# Mutating a nanobody against a response regulator receiver protein

The target is a response regulator receiver protein from Pseudanabaena sp. PCC 7367.

Target sequence: MINLPTLWKEECMTKKILIAEDKPDSLRLFRDILNGIGYLDLIEIDNGQAVFDQARQHKPDFIIMDIQLPGISGIDAIQQIKQDENLKNIPILATSAFCMEHDLKLIKNSGCDDFIAKPFNVADFIQVIKKWLEQDC

Starting nanobody, numbered sequentially along the chain: EVQLQESGGGLVQAGGSLRLSCAASGSDISLSRMGWYRQAPGKQREVVAVIGTIGSALYVDSVKGRFTISRDNAKNTVYLQMNSLKPEDTAVYYCNVVLHRGGRREEWGKGTLVTVSS

This is the structural model for those sequences.
Amino acid sequence: MINLPTLWKEECMTKKILIAEDKPDSLRLFRDILNGIGYLDLIEIDNGQAVFDQARQHKPDFIIMDIQLPGISGIDAIQQIKQDENLKNIPILATSAFCMEHDLKLIKNSGCDDFIAKPFNVADFIQVIKKWLEQDC
Amino acid sequence: EVQLQESGGGLVQAGGSLRLSCAASGSDISLSRMGWYRQAPGKQREVVAVIGTIGSALYVDSVKGRFTISRDNAKNTVYLQMNSLKPEDTAVYYCNVVLHRGGRREEWGKGTLVTVSS
Repeated sequence: MINLPTLWKEECMTKKILIAEDKPDSLRLFRDILNGIGYLDLIEIDNGQAVFDQARQHKPDFIIMDIQLPGISGIDAIQQIKQDENLKNIPILATSAFCMEHDLKLIKNSGCDDFIAKPFNVADFIQVIKKWLEQDC
Repeated sequence: EVQLQESGGGLVQAGGSLRLSCAASGSDISLSRMGWYRQAPGKQREVVAVIGTIGSALYVDSVKGRFTISRDNAKNTVYLQMNSLKPEDTAVYYCNVVLHRGGRREEWGKGTLVTVSS
């Protein structure tokens, strides 16, 4: 019999995560943290125009969305996803510097499920990922 | 079914303080984005503050430095500490939760009235 903690950890690590981030250093940071805790199935997008179609094609289990993407804003991408019957239940973590009042209004109107403000520390990011992806494990 | 119960509203003089509480029942809010909104007489409901699952908080500019949103997941409760209150803060204050389990939806409390007299 497979050890239950090992089995549950491996099943959680098969989760597919879409990352929408146009800054190479930020994208690399997300990748390195996620790989380091065992999430290897990553879809990396650097512009808002591709996000909806890639989410529809790949059906990720979780989306990390920088709201300041080139093409269309991350808020617009979130709205497209949340308006789609097949995608609206995918949890979306919004990220940004969040330095302006209009970002607050856009976040609340977007339909995102959670948010984390930049800069964030690695432990806080890991905590939010585990809350969303490992609660069923 | 989550239910939200706001408390702590009332009449206060300008410059005073109030602490609003929003107690949730029927669901664990630890995986939920929470917020406080307000509606002044004759105006549309507007966002005041939101808080993420790990405590990141955002505020509308008119309340920055005066209001603090916080959460106590052990008590299943969200708070709004309101200091240096002004007459323009007079409104009905609503608690909001964004739930994900069972399909994404938002739930609202019934509101608590805050009146700030000059």

Every structure and binding outcome here was predicted by computer, and none was measured.

## 1. L31K/T53S/L58K

In the starting nanobody, CDR1 residue L31 lay against target K131 and Q135. In CDR2, T53 hydrogen-bonded to target D114, and L58 rested on target F98, L104 and F115.

This design underperformed the start by a wide margin in silico, with no reliable binding pose. Putting a charge into the greasy patch around L58 was a plausible cause, though three simultaneous mutations left the blame uncertain.

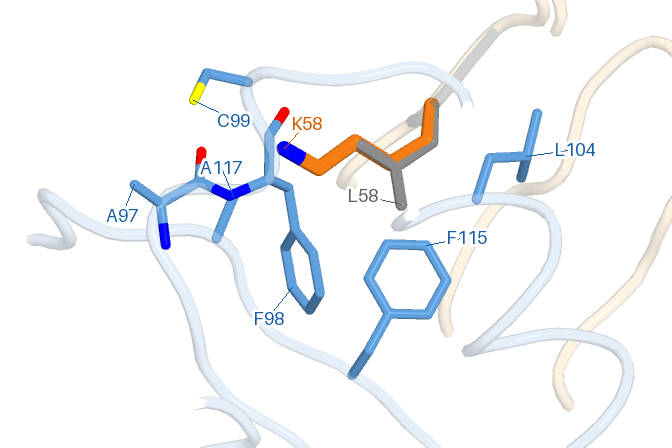
L58K laid onto the earlier pose near target F98, L104 and F115, with the old side chain gray, the new one orange and target residues blue. Throughout, dashed lines are the polar contacts of just the one model drawn; only those that persist from model to model count as bonds in the text.

## 2. S30N/L31S/I51F

The nanobody's S30 made a backbone hydrogen bond to target K131, which L31 also touched. I51 in CDR2 only grazed target F115.

The combination badly underperformed the start in silico and could not be placed with confidence. Serine may have offered too little surface at 31, or phenylalanine may have crowded CDR2.

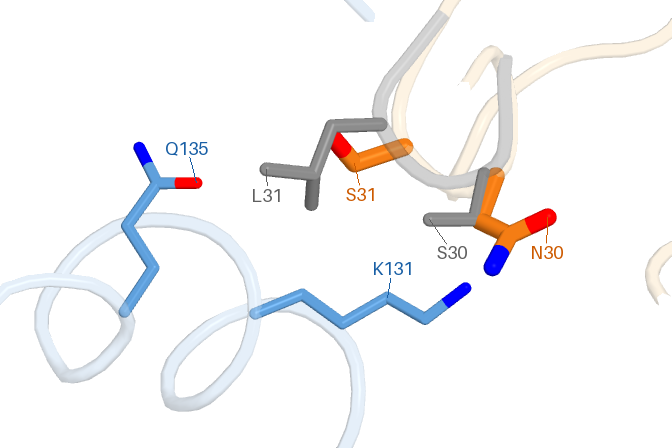
L31S and S30N laid onto the earlier pose beside target K131 and Q135.

## 3. L58H

This mutation replaced only the leucine that sat against target F98, L104 and F115.

It was enough to make the design underperform severely in silico, and the pose became uncertain. A flat, polar histidine was probably a poor match for three hydrophobic partners.

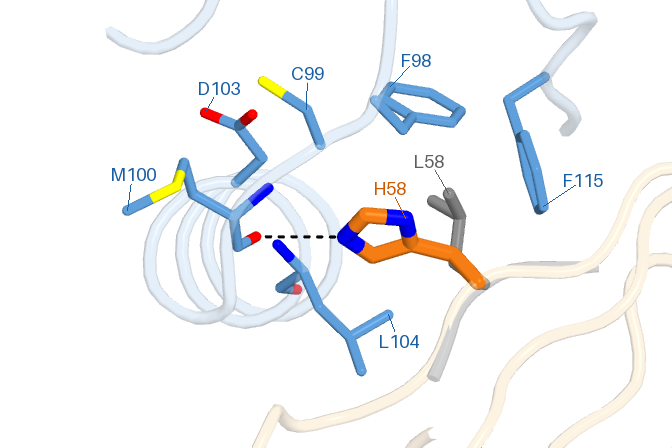
L58H with target F98, L104 and F115.

## 4. I51M/S56L

Both CDR2 positions were near target F115: I51 brushed it, while S56 contacted it along with target I116.

In silico, the pair underperformed the start and yielded no dependable pose. Leucine might have been too bulky at 56, but its effect could not be separated from the methionine's.

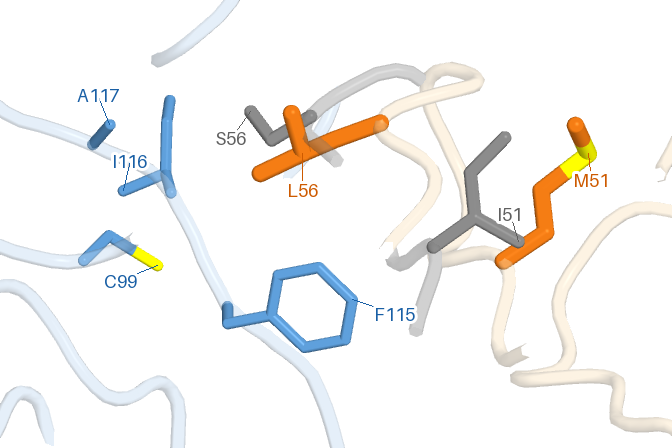
S56L and I51M near target F115 and I116.

## 5. L31K

Here the leucine touching target K131 and Q135 became lysine, with nothing else changed.

The design performed about level with the start in silico and was not kept. K31 touched only Q135, and the nanobody's R104 lost its salt bridge to target D113 and its hydrogen bond to the C112 backbone. Since lysine was tolerated here, T53S or L58K looked more responsible for the result of design 1.

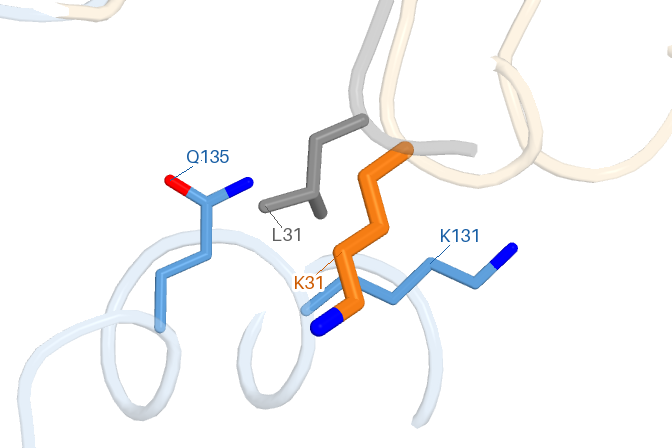
L31K beside target K131 and Q135.

## 6. T53K/L58I

T53 had both side-chain and backbone hydrogen bonds to target D114, and L58 covered the target's hydrophobic patch.

The design heavily underperformed the start in silico, and its binding mode was unresolved. Lysine could be too long to reproduce threonine's close bond, and isoleucine branches nearer the backbone than leucine does. Either could have spoiled the fit.

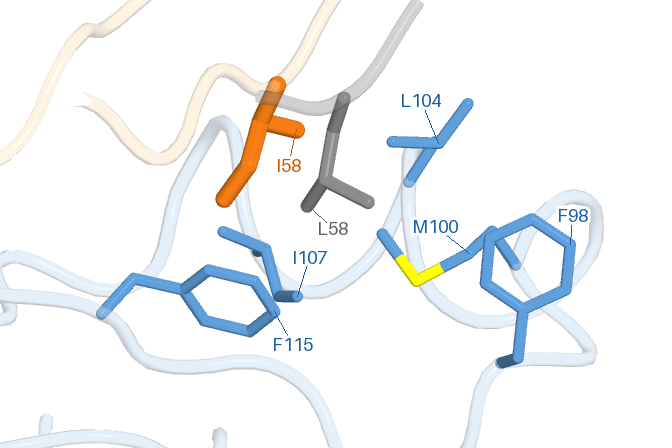
L58I with target F98, L104 and F115.

## 7. T53Q/Y59E

The threonine bonded to target D114 was changed again, together with CDR2 residue Y59, which had only slight contact with target L104.

This pair also underperformed greatly in silico, without a trustworthy pose. Glutamine may have overreached D114, although the new negative charge at 59 was another possible cause.

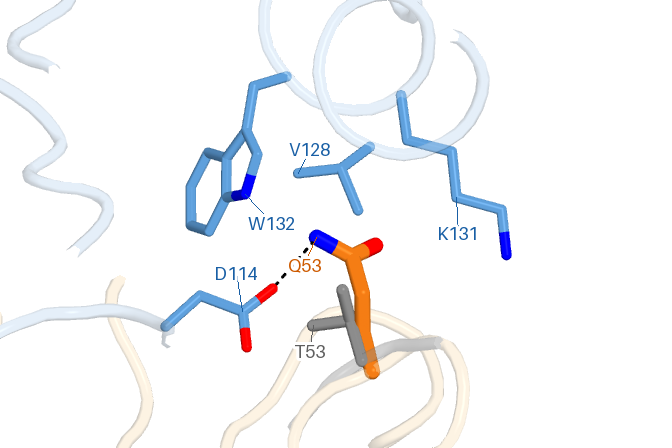
T53Q near target D114, K131 and W132.

## 8. G52A/L58F/R104L

G52 skimmed target D114 and F115, and L58 sat on the hydrophobic patch. In CDR3, R104 formed a salt bridge with target D113 and hydrogen-bonded to the backbone of G111 and C112, despite being near the positive K82.

The result was a large underperformance against the start in silico, with no convincing pose. Leucine at 104 could make none of arginine's polar side-chain contacts, and the larger residues at 52 and 58 may have added strain.

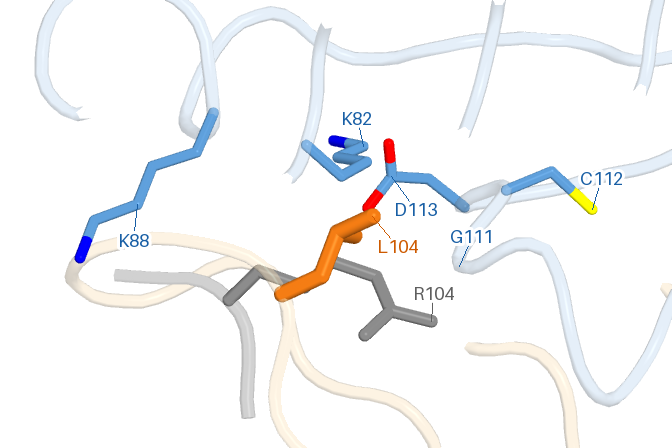
R104L laid onto the earlier pose near target K82, G111, C112 and D113.

## 9. G103T

G103 in CDR3 had only a glancing contact with target N89.

The mutant outperformed the start in silico and became the best design so far. T103 itself made no consistent target contact. Elsewhere, the nanobody's R33 gained contact with target C112 and D113 but left F115, its H100 settled against D113, and its R104 lost G111. Threonine may have reshaped the loop, but the contacts gave no clear explanation.

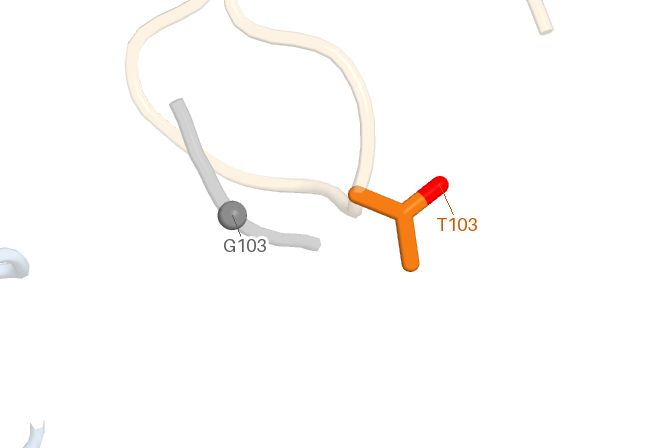
G103T, with the old nanobody laid onto the new pose and no target residue close enough to draw.

## 10. I54V

In the G103T design, CDR2 residue I54 lay along a target helix, touching D124, Q127, V128 and K131.

Valine underperformed the best design so far in silico. It kept Q127 and V128 but lost the other two, suggesting that isoleucine's extra carbon helped span the helix surface.

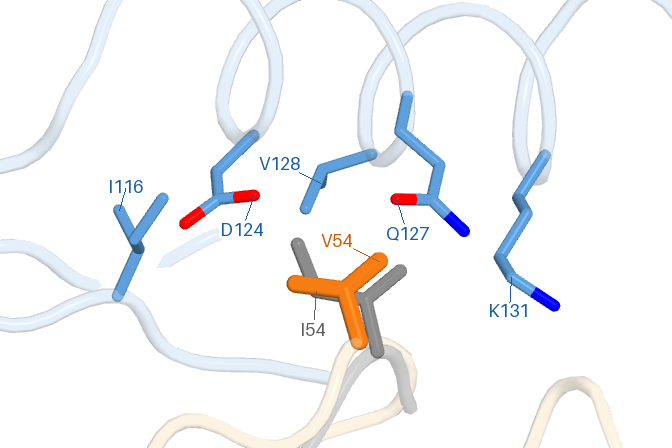
I54V against target D124, Q127, V128 and K131.

## 11. L58Y/H100R

L58 now touched target L104 and F115. H100 in CDR3 rested against target P91 and W132 and hydrogen-bonded to D113 and the N89 backbone.

In silico, this design drastically underperformed the best design so far, and no pose was credible. Tyrosine may have been too large and polar at 58, or arginine may have missed the compact fit of the histidine ring.

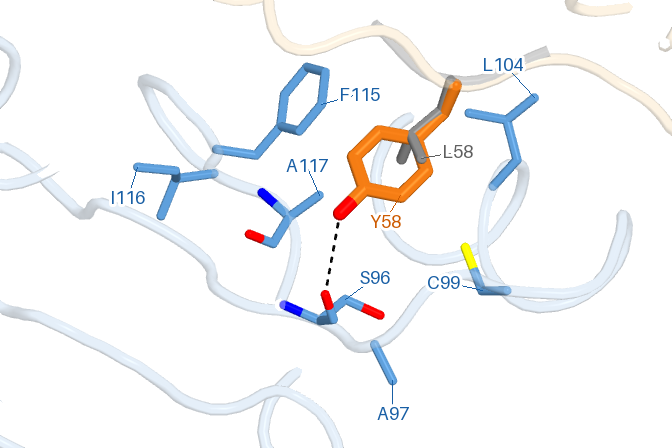
L58Y near target L104, F115 and I116.

## 12. R33L/G52S/T103G

R33 in CDR1 hydrogen-bonded to the backbone of target I107 and C112, and G52 lightly touched target D114 and F115. T103, which had no steady contact, reverted to glycine.

Together they outperformed the G103T design in silico, making R33L/G52S the best design so far. L33 lay across target D113, D114 and F115, and S52 also met F115. The nanobody's N96 gained a hydrogen bond to target K108, V50 replaced V47 against that lysine, and S56 lost its bond to the A117 backbone. Better coverage of F115 may have helped, but no mutation could be credited individually.

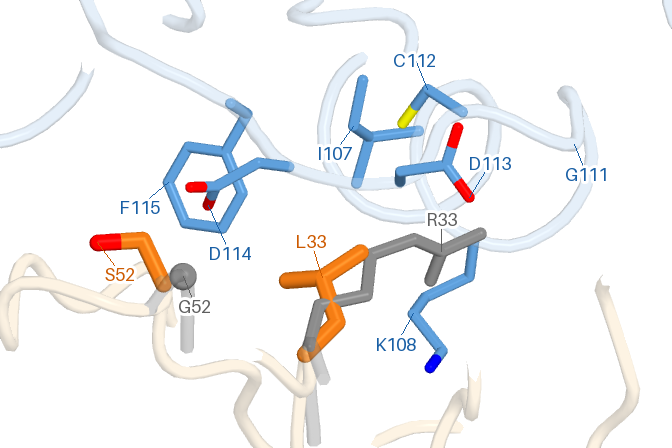
R33L and G52S near target D113, D114 and F115.

## 13. L31V/L58G/R104F

At this stage L31 touched target K131, W132 and Q135, L58 touched target L104 and F115, and R104 bonded to the backbone of target G111 and C112.

The design underperformed the best design so far by a long way in silico, leaving its placement in doubt. Glycine removed the hydrophobic side chain at 58 and phenylalanine removed the side-chain donors at 104, both plausible costs.

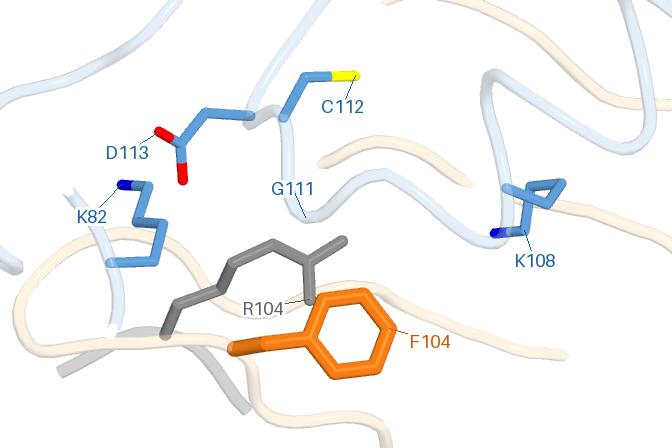
R104F laid onto the earlier pose near target G111, C112 and D113.

## 14. Y59R/N96Q/R104S

Y59 grazed target L104, CDR3 residue N96 bonded to target K108, and R104 held the backbone of target G111 and C112.

This design strongly underperformed the best design so far in silico. R59 and Q96 kept their predecessors' contacts, while S104 bonded to target K82 and D113 instead, and the nanobody's L33 lost target D114. Losing arginine's reach to the loop backbone was one possible reason, though it was not isolated.

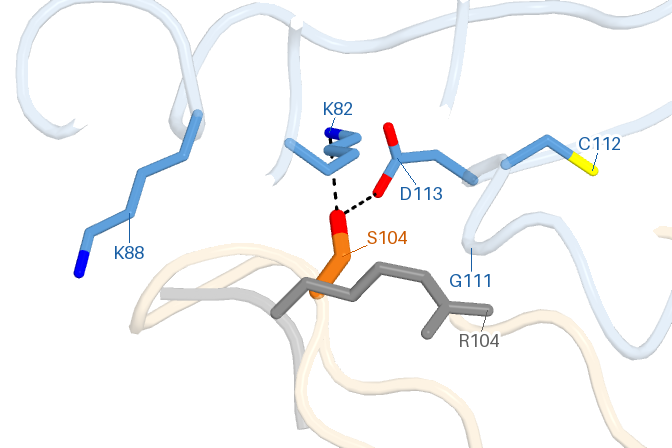
R104S with target K82, G111, C112 and D113.

## 15. L33H/H100L

L33 covered target D113, D114 and F115. H100 touched target P91 and W132 and bonded to D113 and the N89 backbone.

Again the design sharply underperformed the best design so far in silico. H33 kept F115 and bonded to K108, but left both aspartates. L100 touched D113 and W132 but lost P91 and both hydrogen bonds. Leucine next to a charged aspartate may have been costly, as may histidine's weaker hydrophobic character at 33.

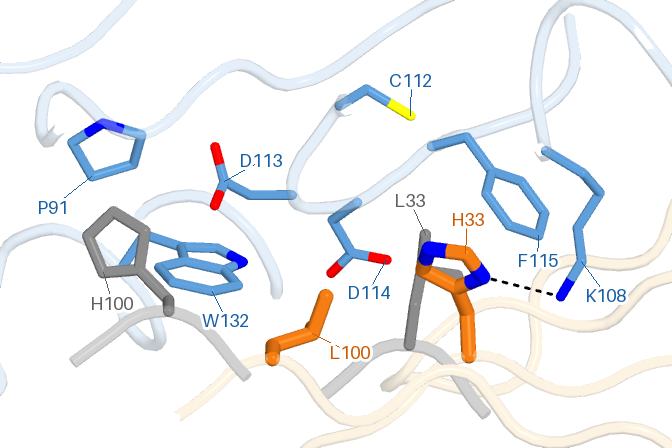
L33H and H100L near target P91, K108, D113, F115 and W132.

## 16. S30Y/S56G

Both serines now made only marginal contact, S30 with target K131 and S56 with target F115.

The pair outperformed the best design so far in silico and was kept. Y30 lay against K131 and bonded to it through its backbone, while G56 stayed marginal. The nanobody's R104 regained its salt bridge to target D113, although L33 lost target D114 and H100 lost its bond to target N89. Tyrosine's ring may have suited the lysine's long aliphatic stem, but glycine's flexibility could also have contributed.

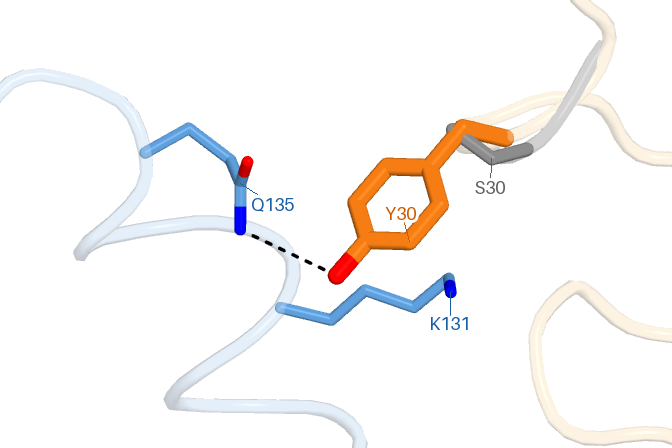
S30Y beside target K131 and Q135.

## The final design and what the target favors

Design 16 was the overall best. It carried S30Y/R33L/G52S/S56G and far outperformed the start in silico, with a confidently predicted interface.

Final nanobody: EVQLQESGGGLVQAGGSLRLSCAASGSDIYLSLMGWYRQAPGKQREVVAVISTIGGALYVDSVKGRFTISRDNAKNTVYLQMNSLKPEDTAVYYCNVVLHRGGRREEWGKGTLVTVSS

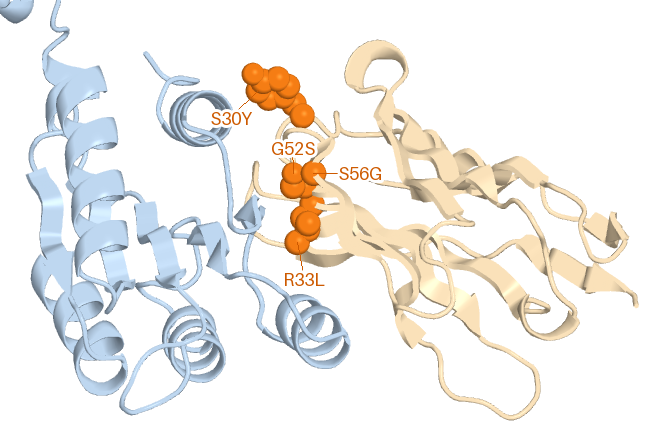
The final complex, with the target pale blue, the nanobody pale orange and side chains that differ from the start as orange spheres.

The predictions favored hydrophobic cover for target F98, L104 and F115, supplied by the nanobody's L58, V50 and L33, with a small serine at 52. Every design that replaced L58 did much worse, although only histidine was tested alone. On the target's V128 helix, they favored isoleucine over valine at 54. Tyrosine at 30, beside target K131, did well when paired with glycine at 56, and position 31 tolerated lysine.

Around that patch, the modelled interface relied on T53 bonding to target D114, N96 bonding to K108, H100 resting on P91 and W132, and R104 reaching D113 and the G111–C112 backbone. Replacements at these positions always came in combinations, so the evidence for each was less direct. The predictions favored keeping them, and avoiding polar or reshaped side chains at 58, longer ones at 53, and the loss of arginine's hydrogen-bond donors at 104.